# Side-chain swaps in a minibinder against the Eubacteriales manganese transport regulator

Target sequence: MEDYLEMIYRICKEENYVRMNQLASNLNVRPSSSTKIVQKLNSIGLVNYEKYGLINLTEKGEKIGEFLYHRHMVIEKFLNIIGVEDSILKDTELMEHYVRPMVLKNIEQFIKFLDSNPGILQKYYEYLKNNNQQF

Starting binder: MDLEYLRKLRAVAEHPRESGITPAEMRRFFDPGIAAGLLDPNDPNVQELSALISRLEAEAAAQ

Predicted complex (target, then binder):
């Protein structure tokens, strides 16, 4: 359910609506599977949808979607900092569902701390380089 | 606080078989609801909903 709302939010940032086949294509899932999840989102008031119609966000859906998008960006940045590169999108999507808002806030504060203290992050990268040389 | 969002989540939690929304999914939209400012964590009705979701999660884990 969360991946669907986040994707609807991303598409709605550039377009005011989403078609079911567009949503399914972007998530690499079958349209029938996406219809069931969109109906669940509609039942809790996060999207507007009618059969064969367009999907759009409610005001509530936009607020939740914005949080989910922010969560994705914070976790992706954290993984990048610690050295995840080739699988970063997949790993971000696997992790984000289990990161509670309080944990997310603490991760974001840690990233801000590193941004304000670039020498600390440089020492970490030097540590990694030195350990790789010991192999 | 968004009273309609609270009402919709409560309805789902009180009738969990009707929507196919699991207790884990209810929690995953309750917690972001607080973070996004839709639910007030100090409101007694929000606290009651959290307790209901926690009870459903515990019941699902015992099965």
């Amino acid at each position: 359910m969360e991946d669907y709302l986040e994707m609807i939010y991303r598409i709605c940032k550039e377009e005011n609506y989403v078609r079911m086949n567009q949503l399914a294509s972007n998530l690499n899932v079958r349209p029938s599977s996406s219809t069931k999840i969109v109906q669940k989102l509609n039942s809790i008031g996060l999207v507007n949808y009618e059969k064969y119609g367009l999907i759009n966000l409610t005001e509530k859906g936009e607020k939740i979607g914005e949080f989910l998008y922010h969560r994705h960006m914070v976790i992706e940045k954290f993984l990048n900092i610690i050295g995840v590169e080739d699988s970063i999108l997949k790993d971000t999507e696997l992790m984000e569902h289990y990161v509670r808002p309080m944990v997310l806030k603490n991760i974001e504060q840690f990233i801000k701390f590193l941004d304000s203290n670039p020498g600390i992050l440089q020492k970490y990268y030097e540590y990694l380089k030195n350990n790789n040389q010991q192999f | 606080m968004d009273l309609e969002y609270l009402r919709k989540l409560r309805a789902v939690a009180e009738h969990p078989r009707e929507s196919g929304i699991t207790p884990a999914e209810m929690r995953r939209f309750f917690d972001p609801g607080i973070a996004a400012g839709l639910l007030d964590p100090n409101d007694p009705n929000v606290q009651e909903l959290s307790a209901l979701i926690s009870r459903l999660e515990a019941e699902a884990a015992a099965q």

All structures and binding effects described here were computed and would need confirmation by experiment.

## The first two helices and adjoining loops

As far as binding the target went, p.Lys8Phe was predicted to be strongly detrimental. In the binder's first helix, phenylalanine touched target Ile44 and Gly45 just as lysine had, while binder Phe29 lost contact with target Ile64. The rigid ring may have fitted poorly enough to shift the binder.

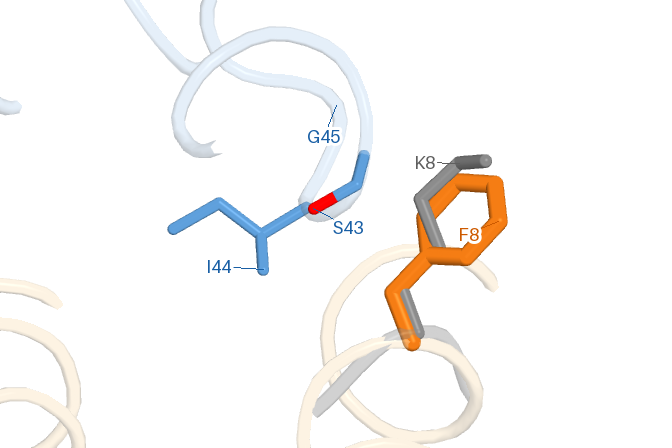
p.Lys8Phe beside target Ser43, Ile44 and Gly45, with the old side chain gray, the new one orange and target residues blue. Here and below, any dashes link polar atoms that lie close in one sampled model; a bond that most other predictions lack is treated as absent in the text.

The p.Phe29Met and p.Gly33Lys variant's predicted affinity fell sharply, and it could not be placed reliably on the target. In the parent's second helix, Phe29 lay among target Met1, Glu2, Leu41, Ile44, Leu46 and Ile64, while Gly33 grazed Ile64. Flexible methionine may have filled this largely hydrophobic pocket poorly, or lysine may have crowded its rim.

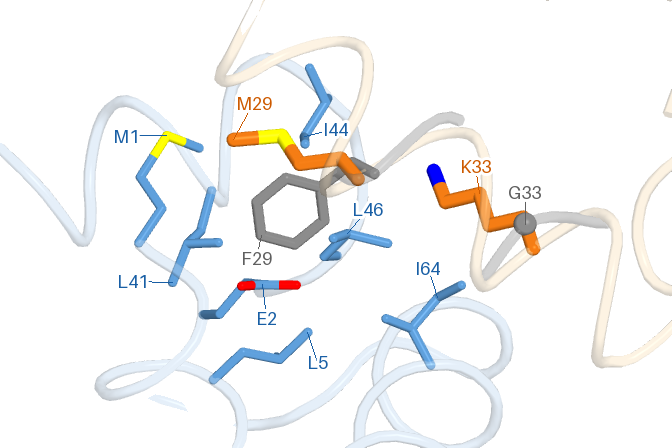
p.Phe29Met and p.Gly33Lys, overlaid on the parent's pose, with target Met1, Leu41, Ile44, Leu46 and Ile64.

Incorporating p.Leu9Met and p.Arg28Pro was expected to reduce affinity. Methionine lacked leucine's steady contact with target Ile44, although binder Val12 gained one. Proline still touched target Glu2, but may have distorted the second helix. Nearby, binder Ile21 lost target Met1, and Phe29 lost target Ile64.

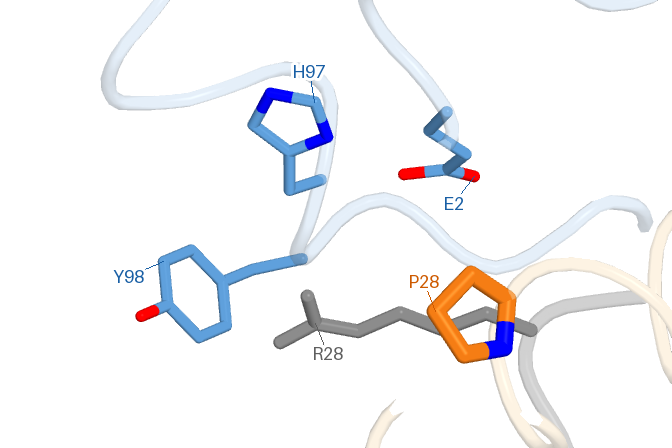
p.Arg28Pro with target Glu2, His97 and Tyr98.

For target binding, p.Asp2Tyr was computed to be highly unfavorable. Aspartate, in the binder's N-terminal loop, had formed a salt bridge with target Lys60, whereas uncharged tyrosine made no lasting contact. With no other swap present, this suggested that the charge pair helped hold the binder's end in place.

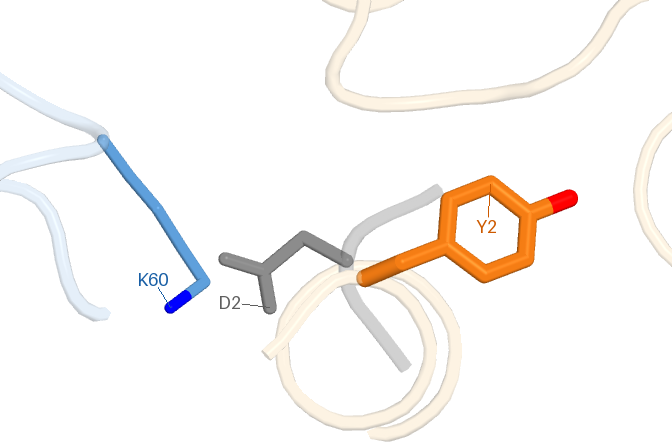
p.Asp2Tyr with target Lys60.

The p.Lys8Met, p.Ser19Leu and p.Glu25Leu variant's modelled affinity decreased greatly, with no dependable bound arrangement. Binder Lys8 had touched target Ile44 and Gly45, loop residue Ser19 had brushed target Lys40, and Glu25 had contacted target Met1 and paired with Lys40. Leucines could offer that lysine no polar partner, but the three effects could not be separated.

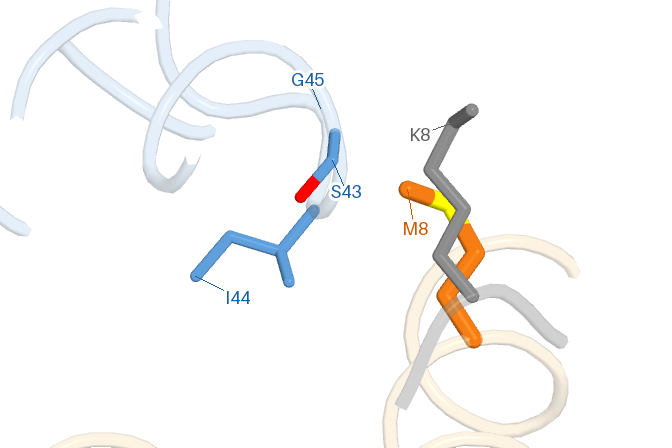
p.Lys8Met with target Ser43, Ile44 and Gly45.

Incorporating p.Leu38Asp was predicted to cut affinity severely, and left the binding position uncertain. From the loop after the second helix, leucine had rested against target Lys60, Lys63 and Ile64. Although the lysines might have seemed to invite an acid, the site probably needed nonpolar bulk against their hydrocarbon stems and the isoleucine.

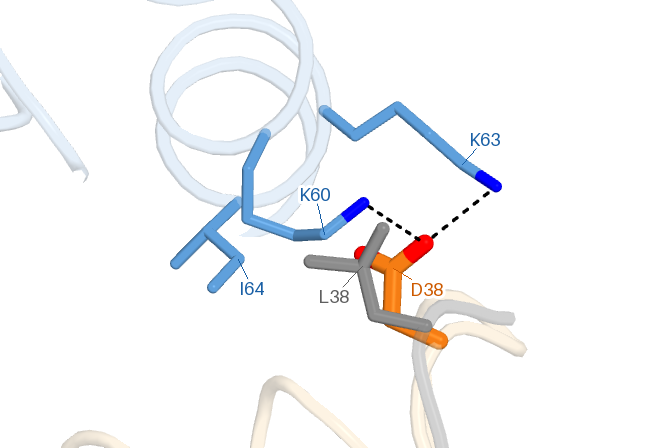
p.Leu38Asp with target Lys60, Lys63 and Ile64.

In binding terms, p.Lys8Met, p.Arg27Tyr and p.Phe29Asp were together predicted to be very damaging, and gave no credible complex. Besides changing the binder's contact with target Ile44 and Gly45, they removed Arg27's positive charge from beside target Arg100. Any relief there was plausibly outweighed by putting a carboxylate in Phe29's hydrophobic pocket. The starting design remained the parent.

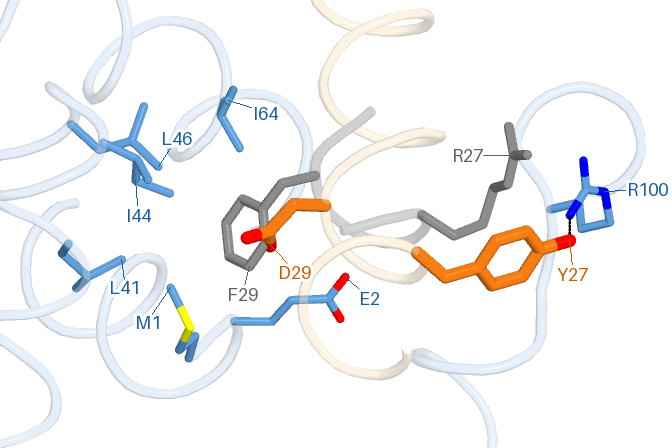
p.Phe29Asp and p.Arg27Tyr with target Met1, Leu41, Ile44, Leu46, Ile64 and Arg100.

## The periphery and the surface around target Ile44

The p.Leu3Glu and p.Thr22Ser variant's predicted affinity increased, and it became the parent. Neither position, in the first helix and the following loop respectively, touched the target consistently before or after, so contacts did not explain the gain.

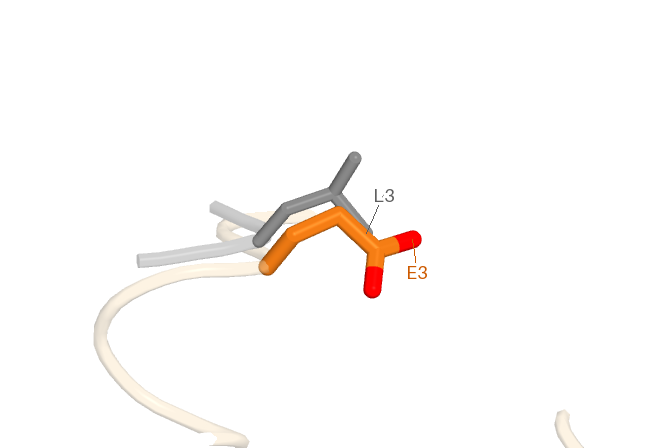
p.Leu3Glu, with no target residue near enough to be drawn.

Incorporating p.Lys8Leu, p.Val12Ala and p.Ser50Asp was expected to boost affinity, and all three were carried forward. Leu8 kept lysine's contact with target Ile44 but not Gly45. Ala12, like valine, only skimmed Ile44, and position 50 in the third helix had no steady partner either way. Leucine may have matched Ile44 without phenylalanine's rigid bulk, although its contribution was not isolated.

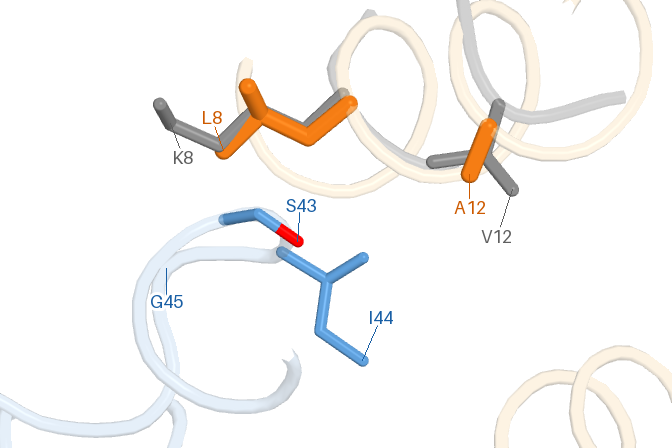
p.Lys8Leu and p.Val12Ala with target Ser43, Ile44 and Gly45.

As far as binding went, p.Gly20Trp with p.Arg28Asn was predicted to be detrimental. Tryptophan preserved the loop's backbone hydrogen bond to target Lys40. Arg28 had reached target Glu2 and His97 in this parent, but the shorter, neutral asparagine touched only Glu2. Lost reach or lost glycine flexibility may have been responsible. Binder Glu25 regained its salt bridge to Lys40, absent in the parent, without rescuing the candidate.

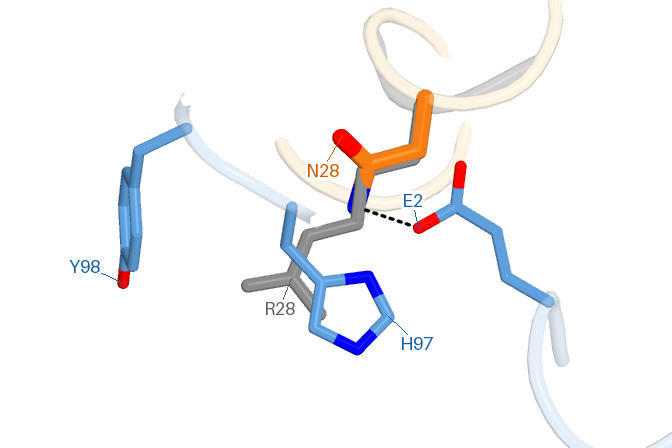
p.Arg28Asn with target Glu2, His97 and Tyr98.

The p.Glu4Ala, p.Ile21Val and p.Asp31Thr variant's computed affinity dropped steeply. Ala4 gave up the salt bridge to target Lys60, and Thr31 touched target Pro101 instead of pairing with Arg100. The smaller Val21 kept target Lys40 but lost Met1. These losses apparently outweighed binder Glu25's renewed bridge to Lys40 and Ala36's new contact with target Ile64.

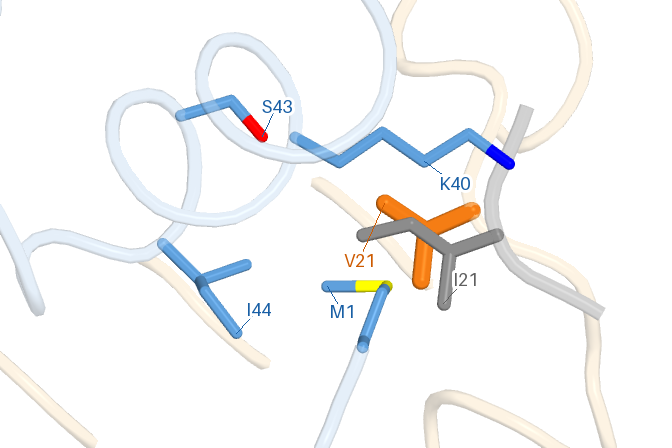
p.Ile21Val with target Met1, Lys40, Ser43 and Ile44.

Incorporating p.Leu8Glu was predicted to lower affinity. Glutamate still met target Ile44, but binder Asp2 lost its salt bridge to target Lys60, and Glu4 no longer lay snugly against that lysine. A charged group probably suited Ile44 less well than leucine did, and may have unsettled the neighboring acids.

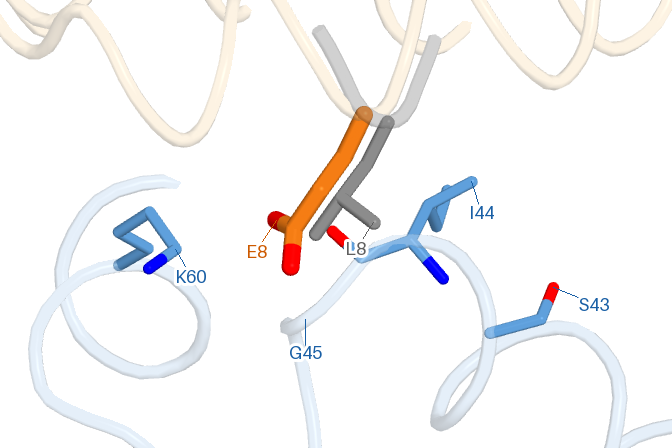
p.Leu8Glu with target Ser43, Ile44, Gly45 and Lys60.

## The surface around target Ile64 and its flanks

For binding the target, p.Pro32Ala was predicted to be beneficial, and this candidate became the parent. Alanine retained proline's contacts with target Ile64 and Phe67. Binder Ala36 gained Ile64, while Leu9 lost target Ile44. Removing proline, which cannot donate a backbone hydrogen bond, may have let the second helix settle more closely.

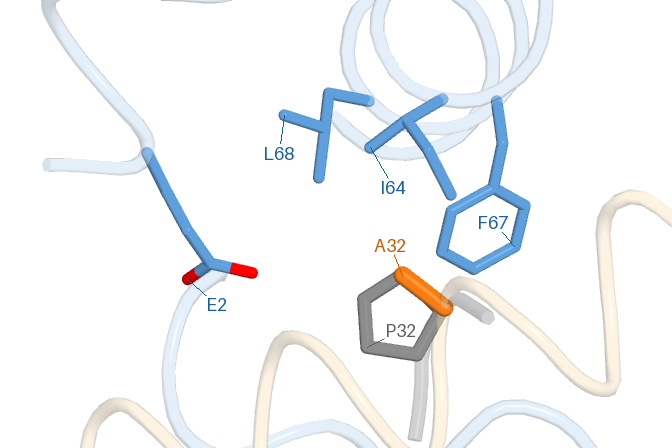
p.Pro32Ala with target Glu2, Ile64, Phe67 and Leu68.

The p.Ala32Asp variant's predicted affinity was roughly maintained, and the parent kept alanine. Aspartate still touched target Ile64 and Phe67, but brought its negative charge near target Glu2, and binder Phe29 lost Ile64. The contacts did not explain this tolerance, although the result fitted the idea that removing proline mattered more than adding alanine.

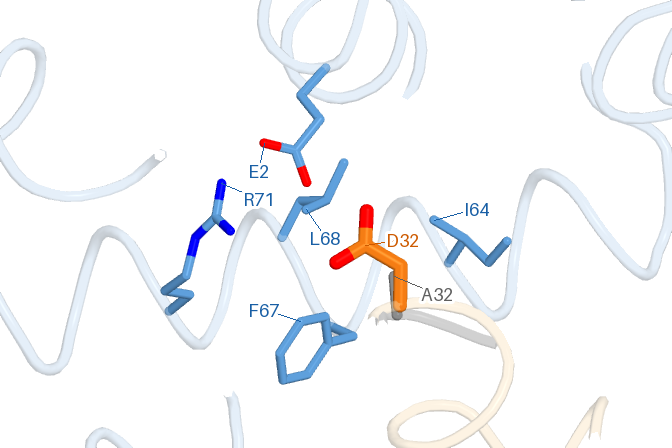
p.Ala32Asp with target Glu2, Ile64, Phe67, Leu68 and Arg71.

Incorporating p.Tyr5Asp and p.Phe29Val was expected to reduce affinity greatly. In the first helix, Asp5 kept tyrosine's contact with target Lys60 but lost Leu46. Of the pocket phenylalanine had filled, Val29 reached only target Ile44. Binder Asp2 lost its hold on Lys60 and Glu4 loosened, although Glu25 again paired with target Lys40. Removing both rings probably left the hydrophobic surface poorly covered.

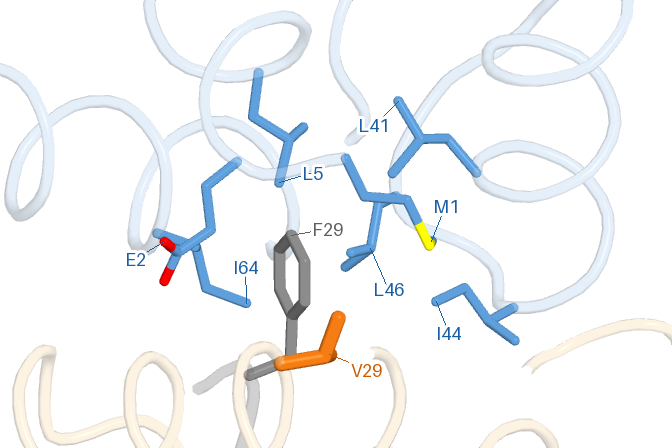
p.Phe29Val with target Met1, Leu41, Ile44, Leu46 and Ile64.

As far as target binding went, p.Asp2Gly, p.Glu25Lys and p.Arg28Lys were jointly predicted to be strongly detrimental. Gly2 forfeited the salt bridge to target Lys60, and binder Glu4 lost close packing there. Lys25 still touched target Met1, while Lys28 kept target Glu2 but lost His97. The binder's own Met1 gained contacts with target Glu59, Lys60 and Lys63, which apparently did not compensate. The tyrosine swap at position 2 had likewise pointed to the aspartate's importance.

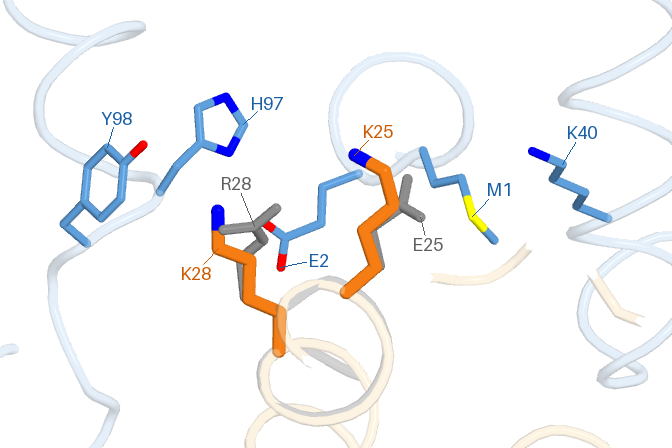
p.Arg28Lys and p.Glu25Lys with target Met1, Glu2, Lys40, His97 and Tyr98.

## The resulting interface

The best design carried p.Leu3Glu, p.Lys8Leu, p.Val12Ala, p.Thr22Ser, p.Pro32Ala and p.Ser50Asp. It was predicted to bind far better than the starting design, through a confidently modelled interface.

Final binder: MDEEYLRLLRAAAEHPRESGISPAEMRRFFDAGIAAGLLDPNDPNVQELDALISRLEAEAAAQ

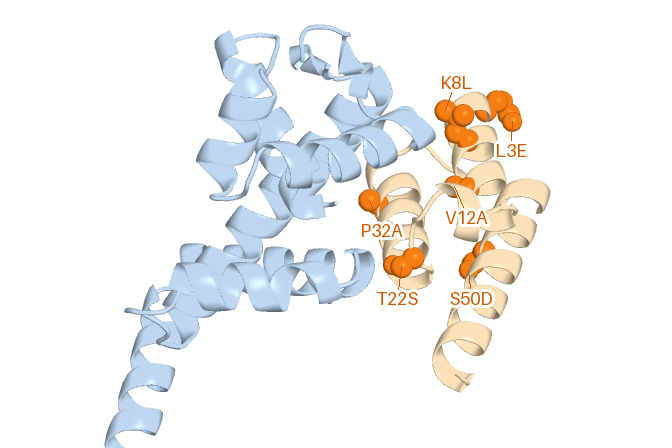
The whole final complex, with the target pale blue, the binder pale orange and side chains differing from the start as orange spheres.

The predictions favored a hydrophobic center bordered by complementary charges. Binder Phe29 filled the pocket around target Leu41, Ile44, Leu46 and Ile64, and Tyr5 covered Leu46. Every candidate replacing either ring fared much worse, though always alongside other swaps. Single swaps supported nonpolar Leu38 against target Lys60 and Ile64, and acidic Asp2 opposite Lys60. Binder position 8 preferred leucine to glutamate beside target Ile44, while position 32 did better with alanine than proline and tolerated aspartate.

Less direct evidence favored keeping binder Glu4 and Asp31 paired with target Lys60 and Arg100, Ile21 against target Met1, and the long Arg28 reaching target Glu2 and His97. The predictions argued against phenylalanine at binder position 8, acids at 8, 29 or 38, proline at 32 and perhaps 28, and any loss of the negative charge facing target Lys60.